A phenylalanine juts from a strand of Chlorobaculum tepidum guanylate kinase, beside two glutamates, in a site bordered by arginines. This site is the target of a 93-residue helical minibinder. Every structure and binding effect here is computed, not measured.

Target sequence: MSAEQVLDQGRLIVFSAPSGTGKSTVAKLVMERLGSLEFSVSATTRQMRAGERDGVDYHFLSREEFEKKIAENGFIEHEFFFGNFYGTLLDKTIDAIKAGHNLLFDLDVKGALNLKRIFGDQALLVFLKPPSMEELARRLQARDSESAEALKSRLERAEMELSHAGEFDFVVVNDDLGRTVDAVATRIAEFLPQP

Starting binder: MLSPEELRKRRRAARLGIEELRELMKREGVDDKKADKIARDLFEIAAEKIEGSTPKEIASAFKEALEDFGFDSRPARYYAEDWLDLFNRRLAQ

In silico complex, binder last:
Amino acid sequence: MSAEQVLDQGRLIVFSAPSGTGKSTVAKLVMERLGSLEFSVSATTRQMRAGERDGVDYHFLSREEFEKKIAENGFIEHEFFFGNFYGTLLDKTIDAIKAGHNLLFDLDVKGALNLKRIFGDQALLVFLKPPSMEELARRLQARDSESAEALKSRLERAEMELSHAGEFDFVVVNDDLGRTVDAVATRIAEFLPQP
Amino acid sequence: MLSPEELRKRRRAARLGIEELRELMKREGVDDKKADKIARDLFEIAAEKIEGSTPKEIASAFKEALEDFGFDSRPARYYAEDWLDLFNRRLAQ
Repeated sequence: MSAEQVLDQGRLIVFSAPSGTGKSTVAKLVMERLGSLEFSVSATTRQMRAGERDGVDYHFLSREEFEKKIAENGFIEHEFFFGNFYGTLLDKTIDAIKAGHNLLFDLDVKGALNLKRIFGDQALLVFLKPPSMEELARRLQARDSESAEALKSRLERAEMELSHAGEFDFVVVNDDLGRTVDAVATRIAEFLPQP
Repeated sequence: MLSPEELRKRRRAARLGIEELRELMKREGVDDKKADKIARDLFEIAAEKIEGSTPKEIASAFKEALEDFGFDSRPARYYAEDWLDLFNRRLAQ
């Protein structure tokens, strides 16, 4: 399939933001407004629960299958926490955009940049900034009784993530939710294929 | 449209699921005071939404609340899904 044919199919929208910036709320409201986006389906090694469906809630893999795909570079990104792997499958992402689906991803900066490297102009990277590092710290402190060291670690990660904002296609400060949703939805609509 | 008995059962399942989630978070290393604050917020969310929202919609609101406490999206989703599983299992009893 030529690059031109791939560009005529679905599109990829990637949101990144430091934790506590309100990224999921913005993403949800943008999806409700546009109506043409679907959340990407992650892969996981946790066991499927009653009421879940493979390919819908997650792509459920054995640990052996997941590790094999890691070795084959089959993930756009992956992580391990609480005894299980989670990740974004490259082949499933390719299949979805070939089928005409527009996918929304919630990825950290590293995952977002790797997705952009692979998919180029089929991907729009959106970075949400907090109004300031001071305001982000205030929000986290207000909700949290964590140690000063834990807070410092979260803020250091946020600063690292913010240092990469200039590598994103669209950067917006999330101060007023309504204005943020308007701006992000407008930019995504300009990027998506016409209905 | 839920009967009063069905609504009471849903409220109890939601409360017990939040209590179990709080203890899970503590076992996984979340600070006790932080876990207690989270649980209070989740109980308020559940009380507001239990009559008019699906269990999945409540879990989605729980995920957003956890992210506001500084959790990354996947850990937040993990905890919200754990609550949803506990809730559904208690309703089936």

Each mutant is built on the best design so far, called the reference. Residues are the binder's unless marked as the target's.

## Mutant 1

How do leucine in place of Lys34 and phenylalanine in place of Arg74 affect the bound state? It is predicted to be greatly destabilised. Leucine loses the salt bridges to target Asp144 and Glu146. Phenylalanine still lies against the target's strands but cannot pair with their Glu77 and Glu79, and the binder shifts.

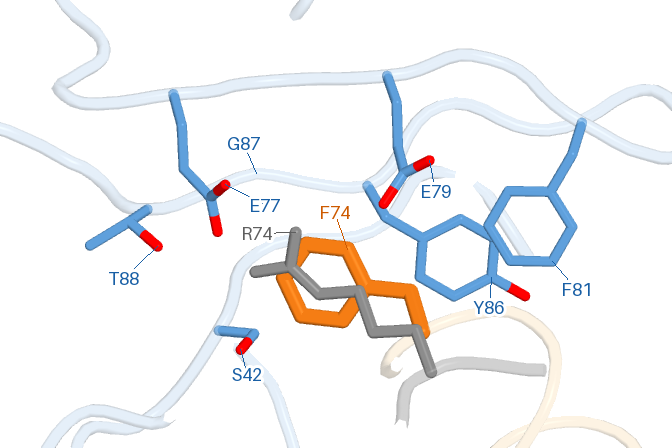
Phenylalanine (orange) in place of Arg74 (gray), with target residues including Glu77, Glu79 and Phe81 (blue). Each close-up shows one of several predicted models, with close polar atoms joined by dashes; the text goes by what most predictions agree on, which may be fewer bonds.

## Mutant 2

Is binding better or worse with valine in place of Gly70 and tryptophan in place of Asp85? Far worse, by prediction. Gly70's loop backbone bonds to target Arg154, and Asp85 meets target Arg49. The mutant cannot be placed reliably, so contacts cannot identify the cause.

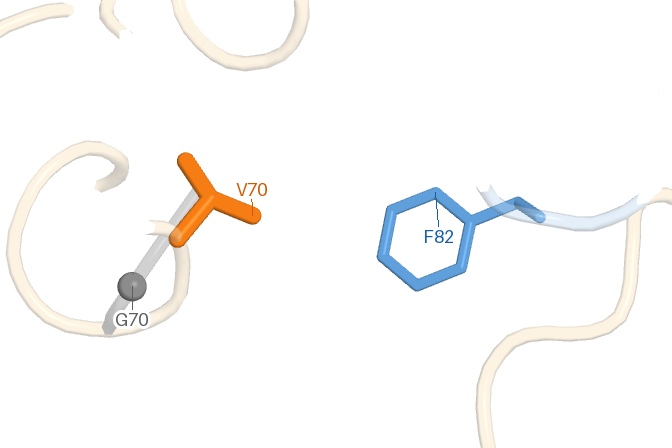
Valine in place of Gly70, with target Phe82 and the old binder overlaid on the new pose.

## Mutant 3

With leucine in place of Glu28 and tyrosine in place of Arg74, would binding remain the same? No, it is expected to decrease. Position 28 still touches target Phe82. Tyrosine hydrogen-bonds to target Glu77, probably a poor exchange for two salt bridges.

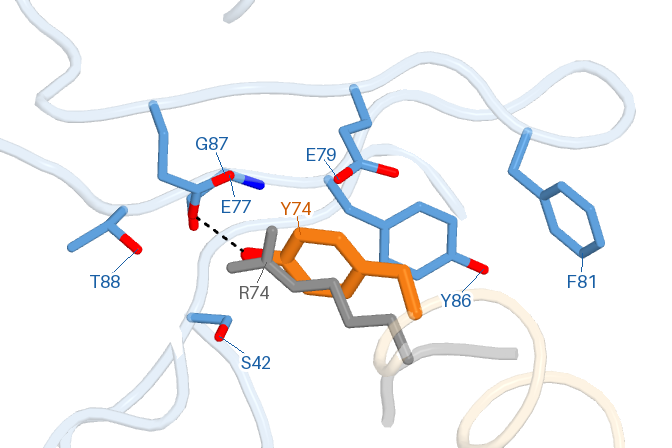
Tyrosine in place of Arg74, among target Glu77, Glu79 and Tyr86.

## Mutant 4

Do leucine in place of Lys63 and tryptophan in place of Glu64 make the binder less sticky? Yes, as modelled. Helix 3 loses a hydrogen bond to target Ser24 and a salt bridge to target Lys28. Resting tryptophan against that lysine apparently does not compensate.

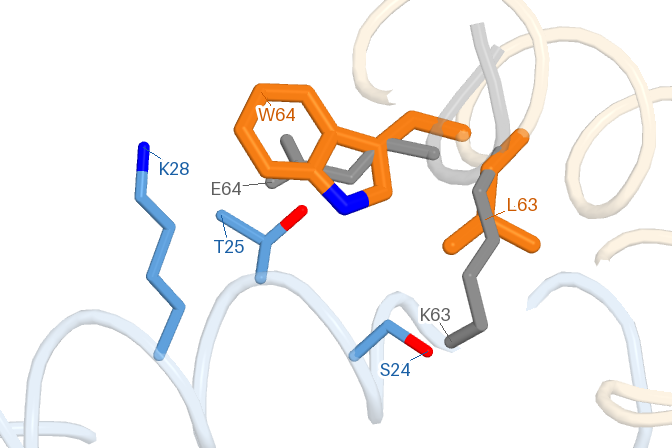
Leucine and tryptophan in place of Lys63 and Glu64, near target Ser24 and Lys28.

## Mutant 5

What do leucine in place of Lys34 and glutamate in place of Asp85 do to the bound state? They are predicted to destabilise it. Glu85 gains a salt bridge to target Arg49, but helix 2 loses those to target Asp144 and Glu146, plausibly the larger effect.

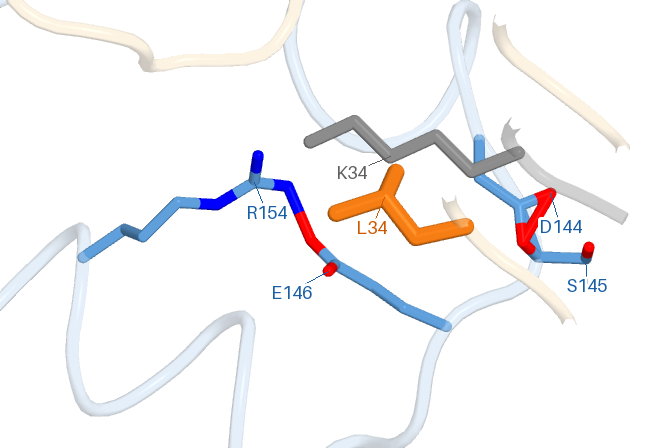
Leucine in place of Lys34, near target Asp144 and Glu146.

## Mutant 6

Do tyrosine in place of Arg77 and glutamine in place of both Tyr78 and Asp82 leave binding better or worse? Computed binding is far worse. On helix 4, position 77 loses hydrogen bonds to target Asp57 and Tyr58, and position 82 trades its salt bridge with target Arg49 for a hydrogen bond. Gln78's new bonds to target Tyr58 and Tyr86 seem insufficient.

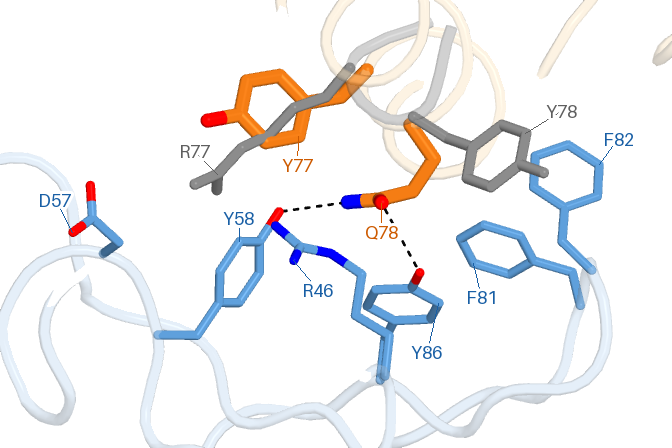
Tyrosine and glutamine in place of Arg77 and Tyr78, near target Tyr58 and Tyr86.

## Mutant 7

Would binding stay the same with arginine in place of both Glu28 and Lys34? No, it is predicted to increase slightly, and this becomes the reference. Arg28 keeps contact with target Phe82, and Arg34 keeps the bridges to target Asp144 and Glu146. Contacts elsewhere are traded, leaving no clear explanation.

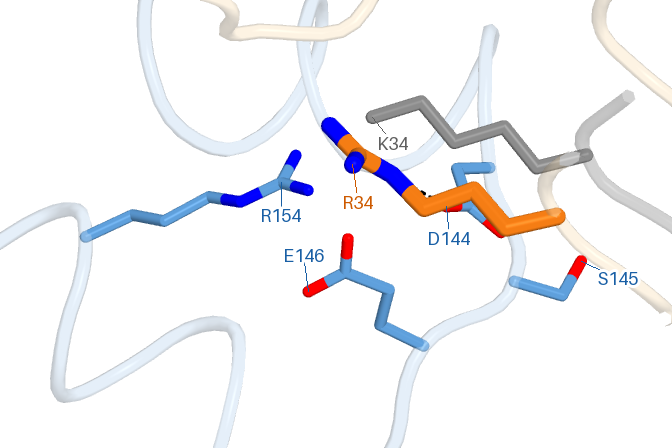
Arginine in place of Lys34, beside target Asp144 and Glu146.

## Mutant 8

Is the binder less sticky with isoleucine in place of Glu64 and glutamate in place of Asp68? No, it is modelled as slightly stickier, and both mutations carry forward. Isoleucine gives up polar bonds to target Thr25 and Lys28. Glu68 keeps the bridge to target Arg143, perhaps at a more comfortable reach.

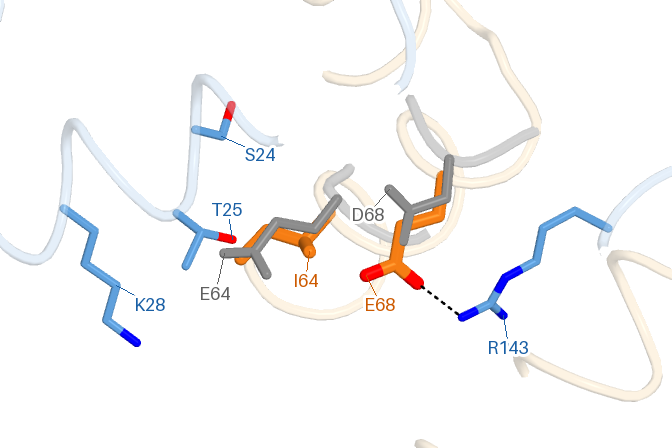
Isoleucine and glutamate in place of Glu64 and Asp68, near target Lys28 and Arg143.

## Mutant 9

How does the bound state respond to glutamate in place of Asp41 and aspartate in place of Glu81? It is destabilised in the prediction. Position 41 loses its bridge to target Arg143. Asp81 still pairs with target Arg46 but has less contact with target Tyr58 and sits near the like charge of target Glu52. Arg34's bridges also disappear.

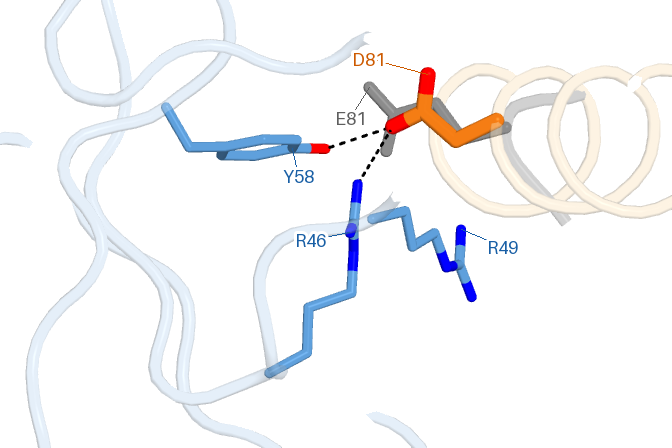
Aspartate in place of Glu81, beside target Arg46, Arg49 and Tyr58.

## Mutant 10

Is binding better or worse with alanine in place of Asp31, glutamate in place of Asp41 and aspartate in place of Glu81? Neither; predicted binding is about equal, so the reference stays. Here Glu41 does bridge to target Arg143. Only loop position 31 differs from mutant 9, and it makes no lasting contact, suggesting an indirect effect.

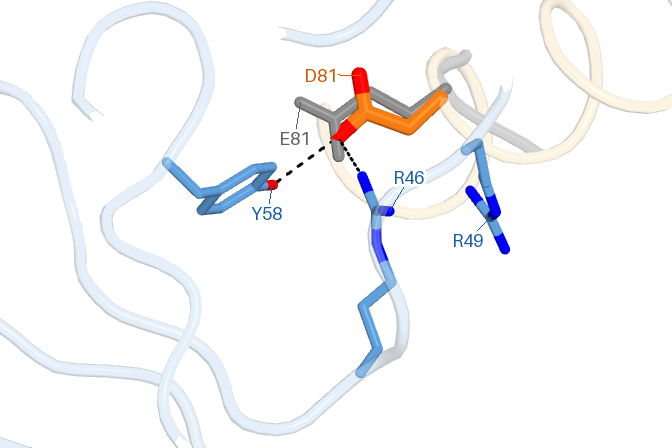
Aspartate in place of Glu81, with target Arg46, Arg49 and Tyr58.

## Mutant 11

If asparagine in place of Glu68 and aspartate in place of Glu81 were the only differences, would binding hold? Yes, it is expected to stay about the same. Asn68 lies against target Arg143 without a salt bridge, while Asp81 preserves the bridge to target Arg46.

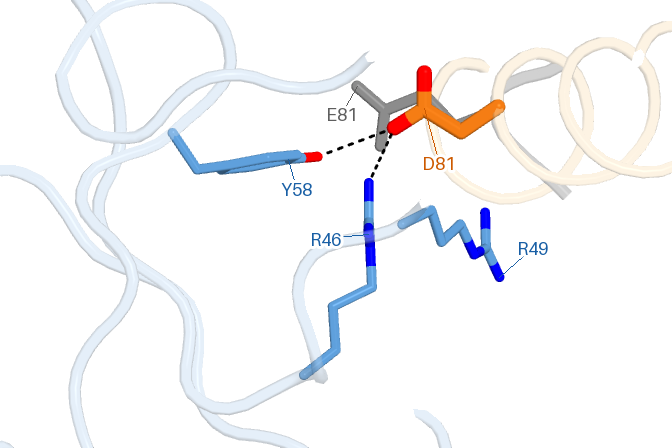
Aspartate in place of Glu81, near target Arg46 and Tyr58.

## Mutant 12

Does stickiness fall with isoleucine in place of Arg34 and lysine in place of Arg74? Yes, slightly, as computed. Isoleucine touches target Ser145 but loses the neighbouring salt bridges. Lysine bridges to target Glu77 but not Glu79, and its retained charge may limit the damage.

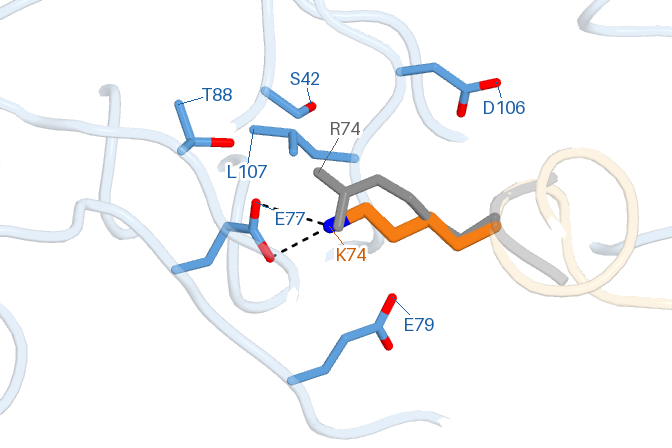
Lysine in place of Arg74, beside target Glu77 and Glu79.

## Mutant 13

What is the impact on the bound state of aspartate in place of Lys33 and serine in place of Asp82? It is essentially unaltered in the model. Position 33, which only grazed the target, now puts a like charge near target Glu146, and serine loses the bridge to target Arg49. These contacts do not explain the tolerance.

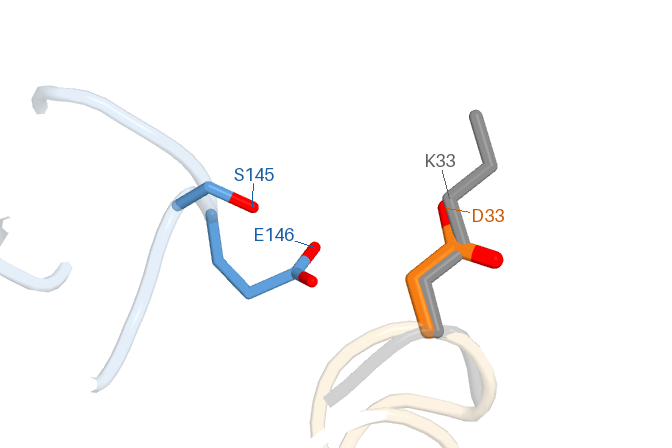
Aspartate in place of Lys33, near target Ser145 and Glu146.

## Mutant 14

Do threonine in place of Lys33 and leucine in place of Asp72 improve or worsen binding? Neither, by prediction. Position 33 remains marginal. Leucine loses the loop's polar bonds to target Ser19 and Arg157 but leans on that arginine, which may compensate along with new contacts elsewhere.

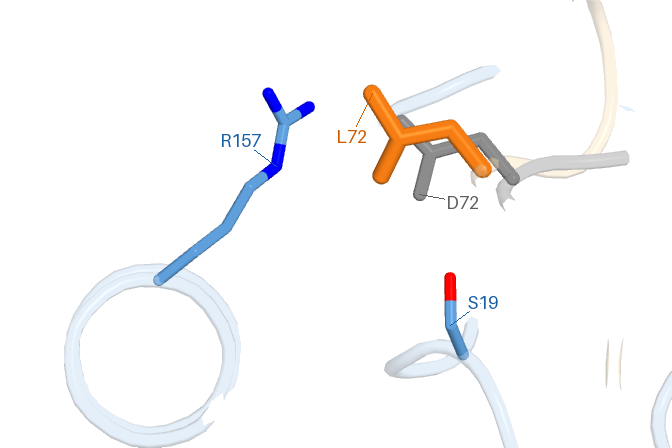
Leucine in place of Asp72, beside target Ser19 and Arg157.

## Mutant 15

Would binding be unchanged by glutamate in place of Asp41, alanine in place of Tyr78 and aspartate in place of Glu81? No, it is predicted to increase, and all three enter the reference. Only Ala78 distinguishes this from mutant 9, so it earns the credit in this background. It loses tyrosine's hydrogen bond to target Glu79 but fits against target Phe81 and Phe82. Its small size may help Arg74 reach target Ser42 and Phe81.

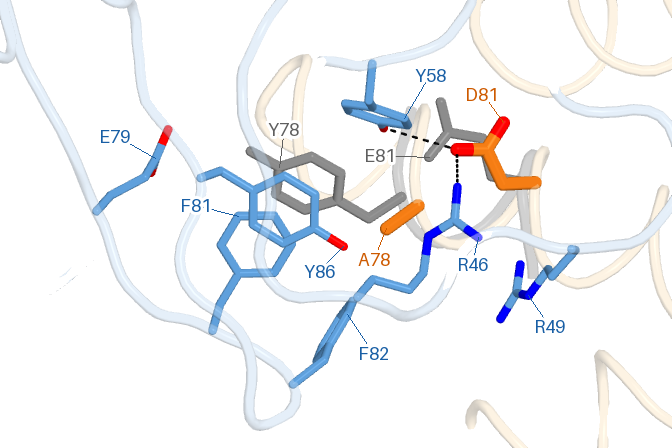
Alanine and aspartate in place of Tyr78 and Glu81, near target Arg46, Phe81 and Phe82.

## Mutant 16

Is the binder less sticky with glutamine in place of Arg28, lysine in place of Pro55 and glutamate in place of Asp85? No, it is modelled as about equally sticky. Gln28 still meets target Phe82, position 55 stays off the interface, and Glu85 touches target Arg49 without the former salt bridge.

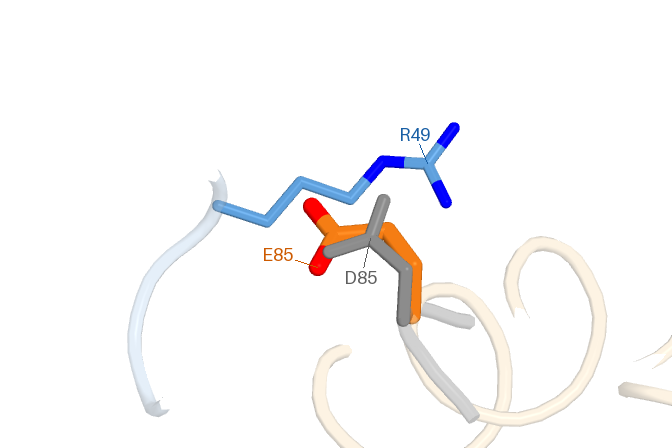
Glutamate in place of Asp85, beside target Arg49.

## Mutant 17

How do aspartate in place of Lys37 and methionine in place of Pro75 affect the bound state? Its computed stability barely changes. Position 37 exchanges contacts with target Ala142 and Arg143 for a hydrogen bond to target Ser145. Methionine, like proline, covers target Phe81 and Phe82.

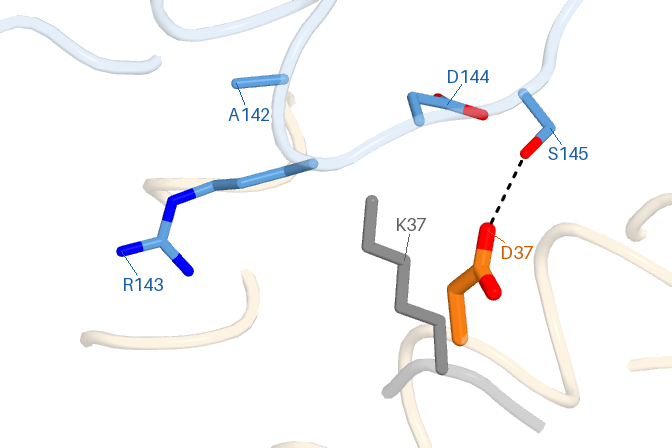
Aspartate in place of Lys37, near target Ala142, Arg143 and Ser145.

## Mutant 18

Is binding better or worse with asparagine in place of Lys56, tyrosine in place of Arg74 and glutamate in place of Asp82? It is predicted to be far worse. Glu82 keeps the bridge to target Arg49, but Asn56 loses one to target Asp57. Tyrosine fills arginine's pocket without balancing the charges of target Glu77 and Glu79, a likely cost.

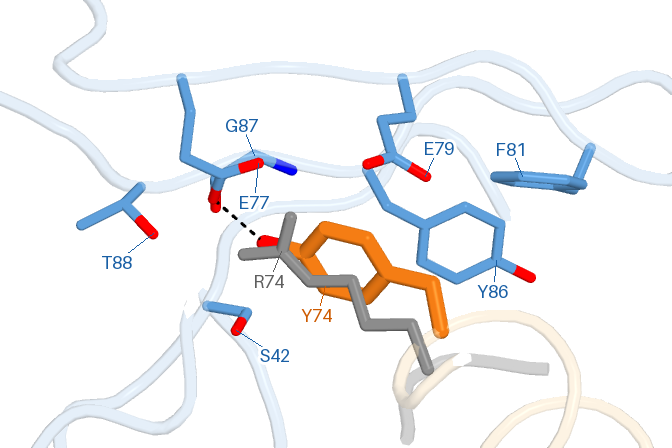
Tyrosine in place of Arg74, among target Glu77, Glu79 and Phe81.

## Mutant 19

With leucine in place of Asp72 and serine in place of Asp82, would binding remain the same? No, it is expected to decrease. The bridges to target Arg157 and Arg49 both go. Each mutation is tolerated in another setting (mutants 14 and 13), so the losses may add up or depend on the reference.

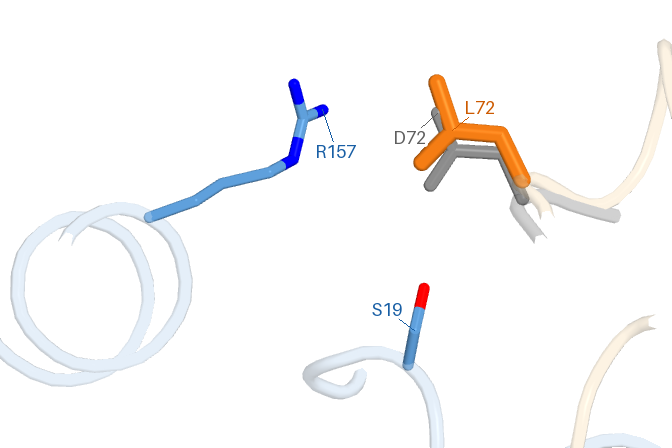
Leucine in place of Asp72, near target Ser19 and Arg157.

## What the target wants

Mutant 15 is the best design overall, with far better predicted binding than the start.

Final binder: MLSPEELRKRRRAARLGIEELRELMKRRGVDDKRADKIARELFEIAAEKIEGSTPKEIASAFKIALEEFGFDSRPARAYADDWLDLFNRRLAQ

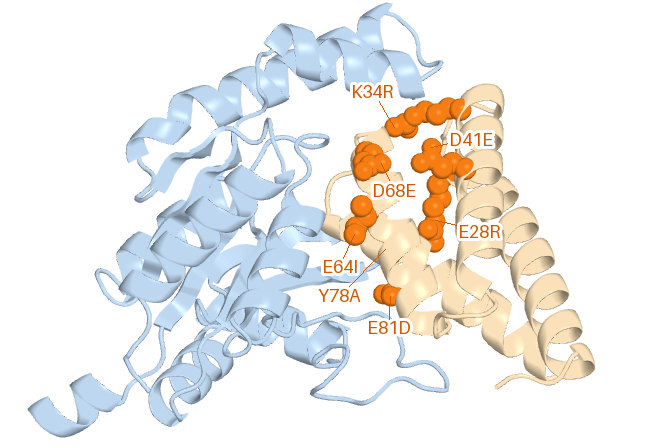
The final complex, with the target pale blue, the binder pale orange and side chains that differ from the start as orange spheres.

The predictions favor arginine at position 74, pairing with target Glu77 and Glu79 in a pocket bordered by aromatic rings. They also favor a positive residue at 34, facing target Asp144 and Glu146. Every mutant that removes either charge ranks lower, though always with other mutations present. At 78, the small alanine is preferred to tyrosine against target Phe81 and Phe82.

Around this core, the favored design sets acids against the target's arginines: 41 and 68 against Arg143, 72 against Arg157, 81 against Arg46, and 82 and 85 against Arg49. It also keeps Lys56, Lys63, Gly70 and Arg77, whose individual worth is untested. Positions 28, 33, 37, 55 and 75 appear more forgiving. The predictions argue against an aromatic ring at 74, a hydrophobic residue at 34, and removing the acids at 72 and 82 together.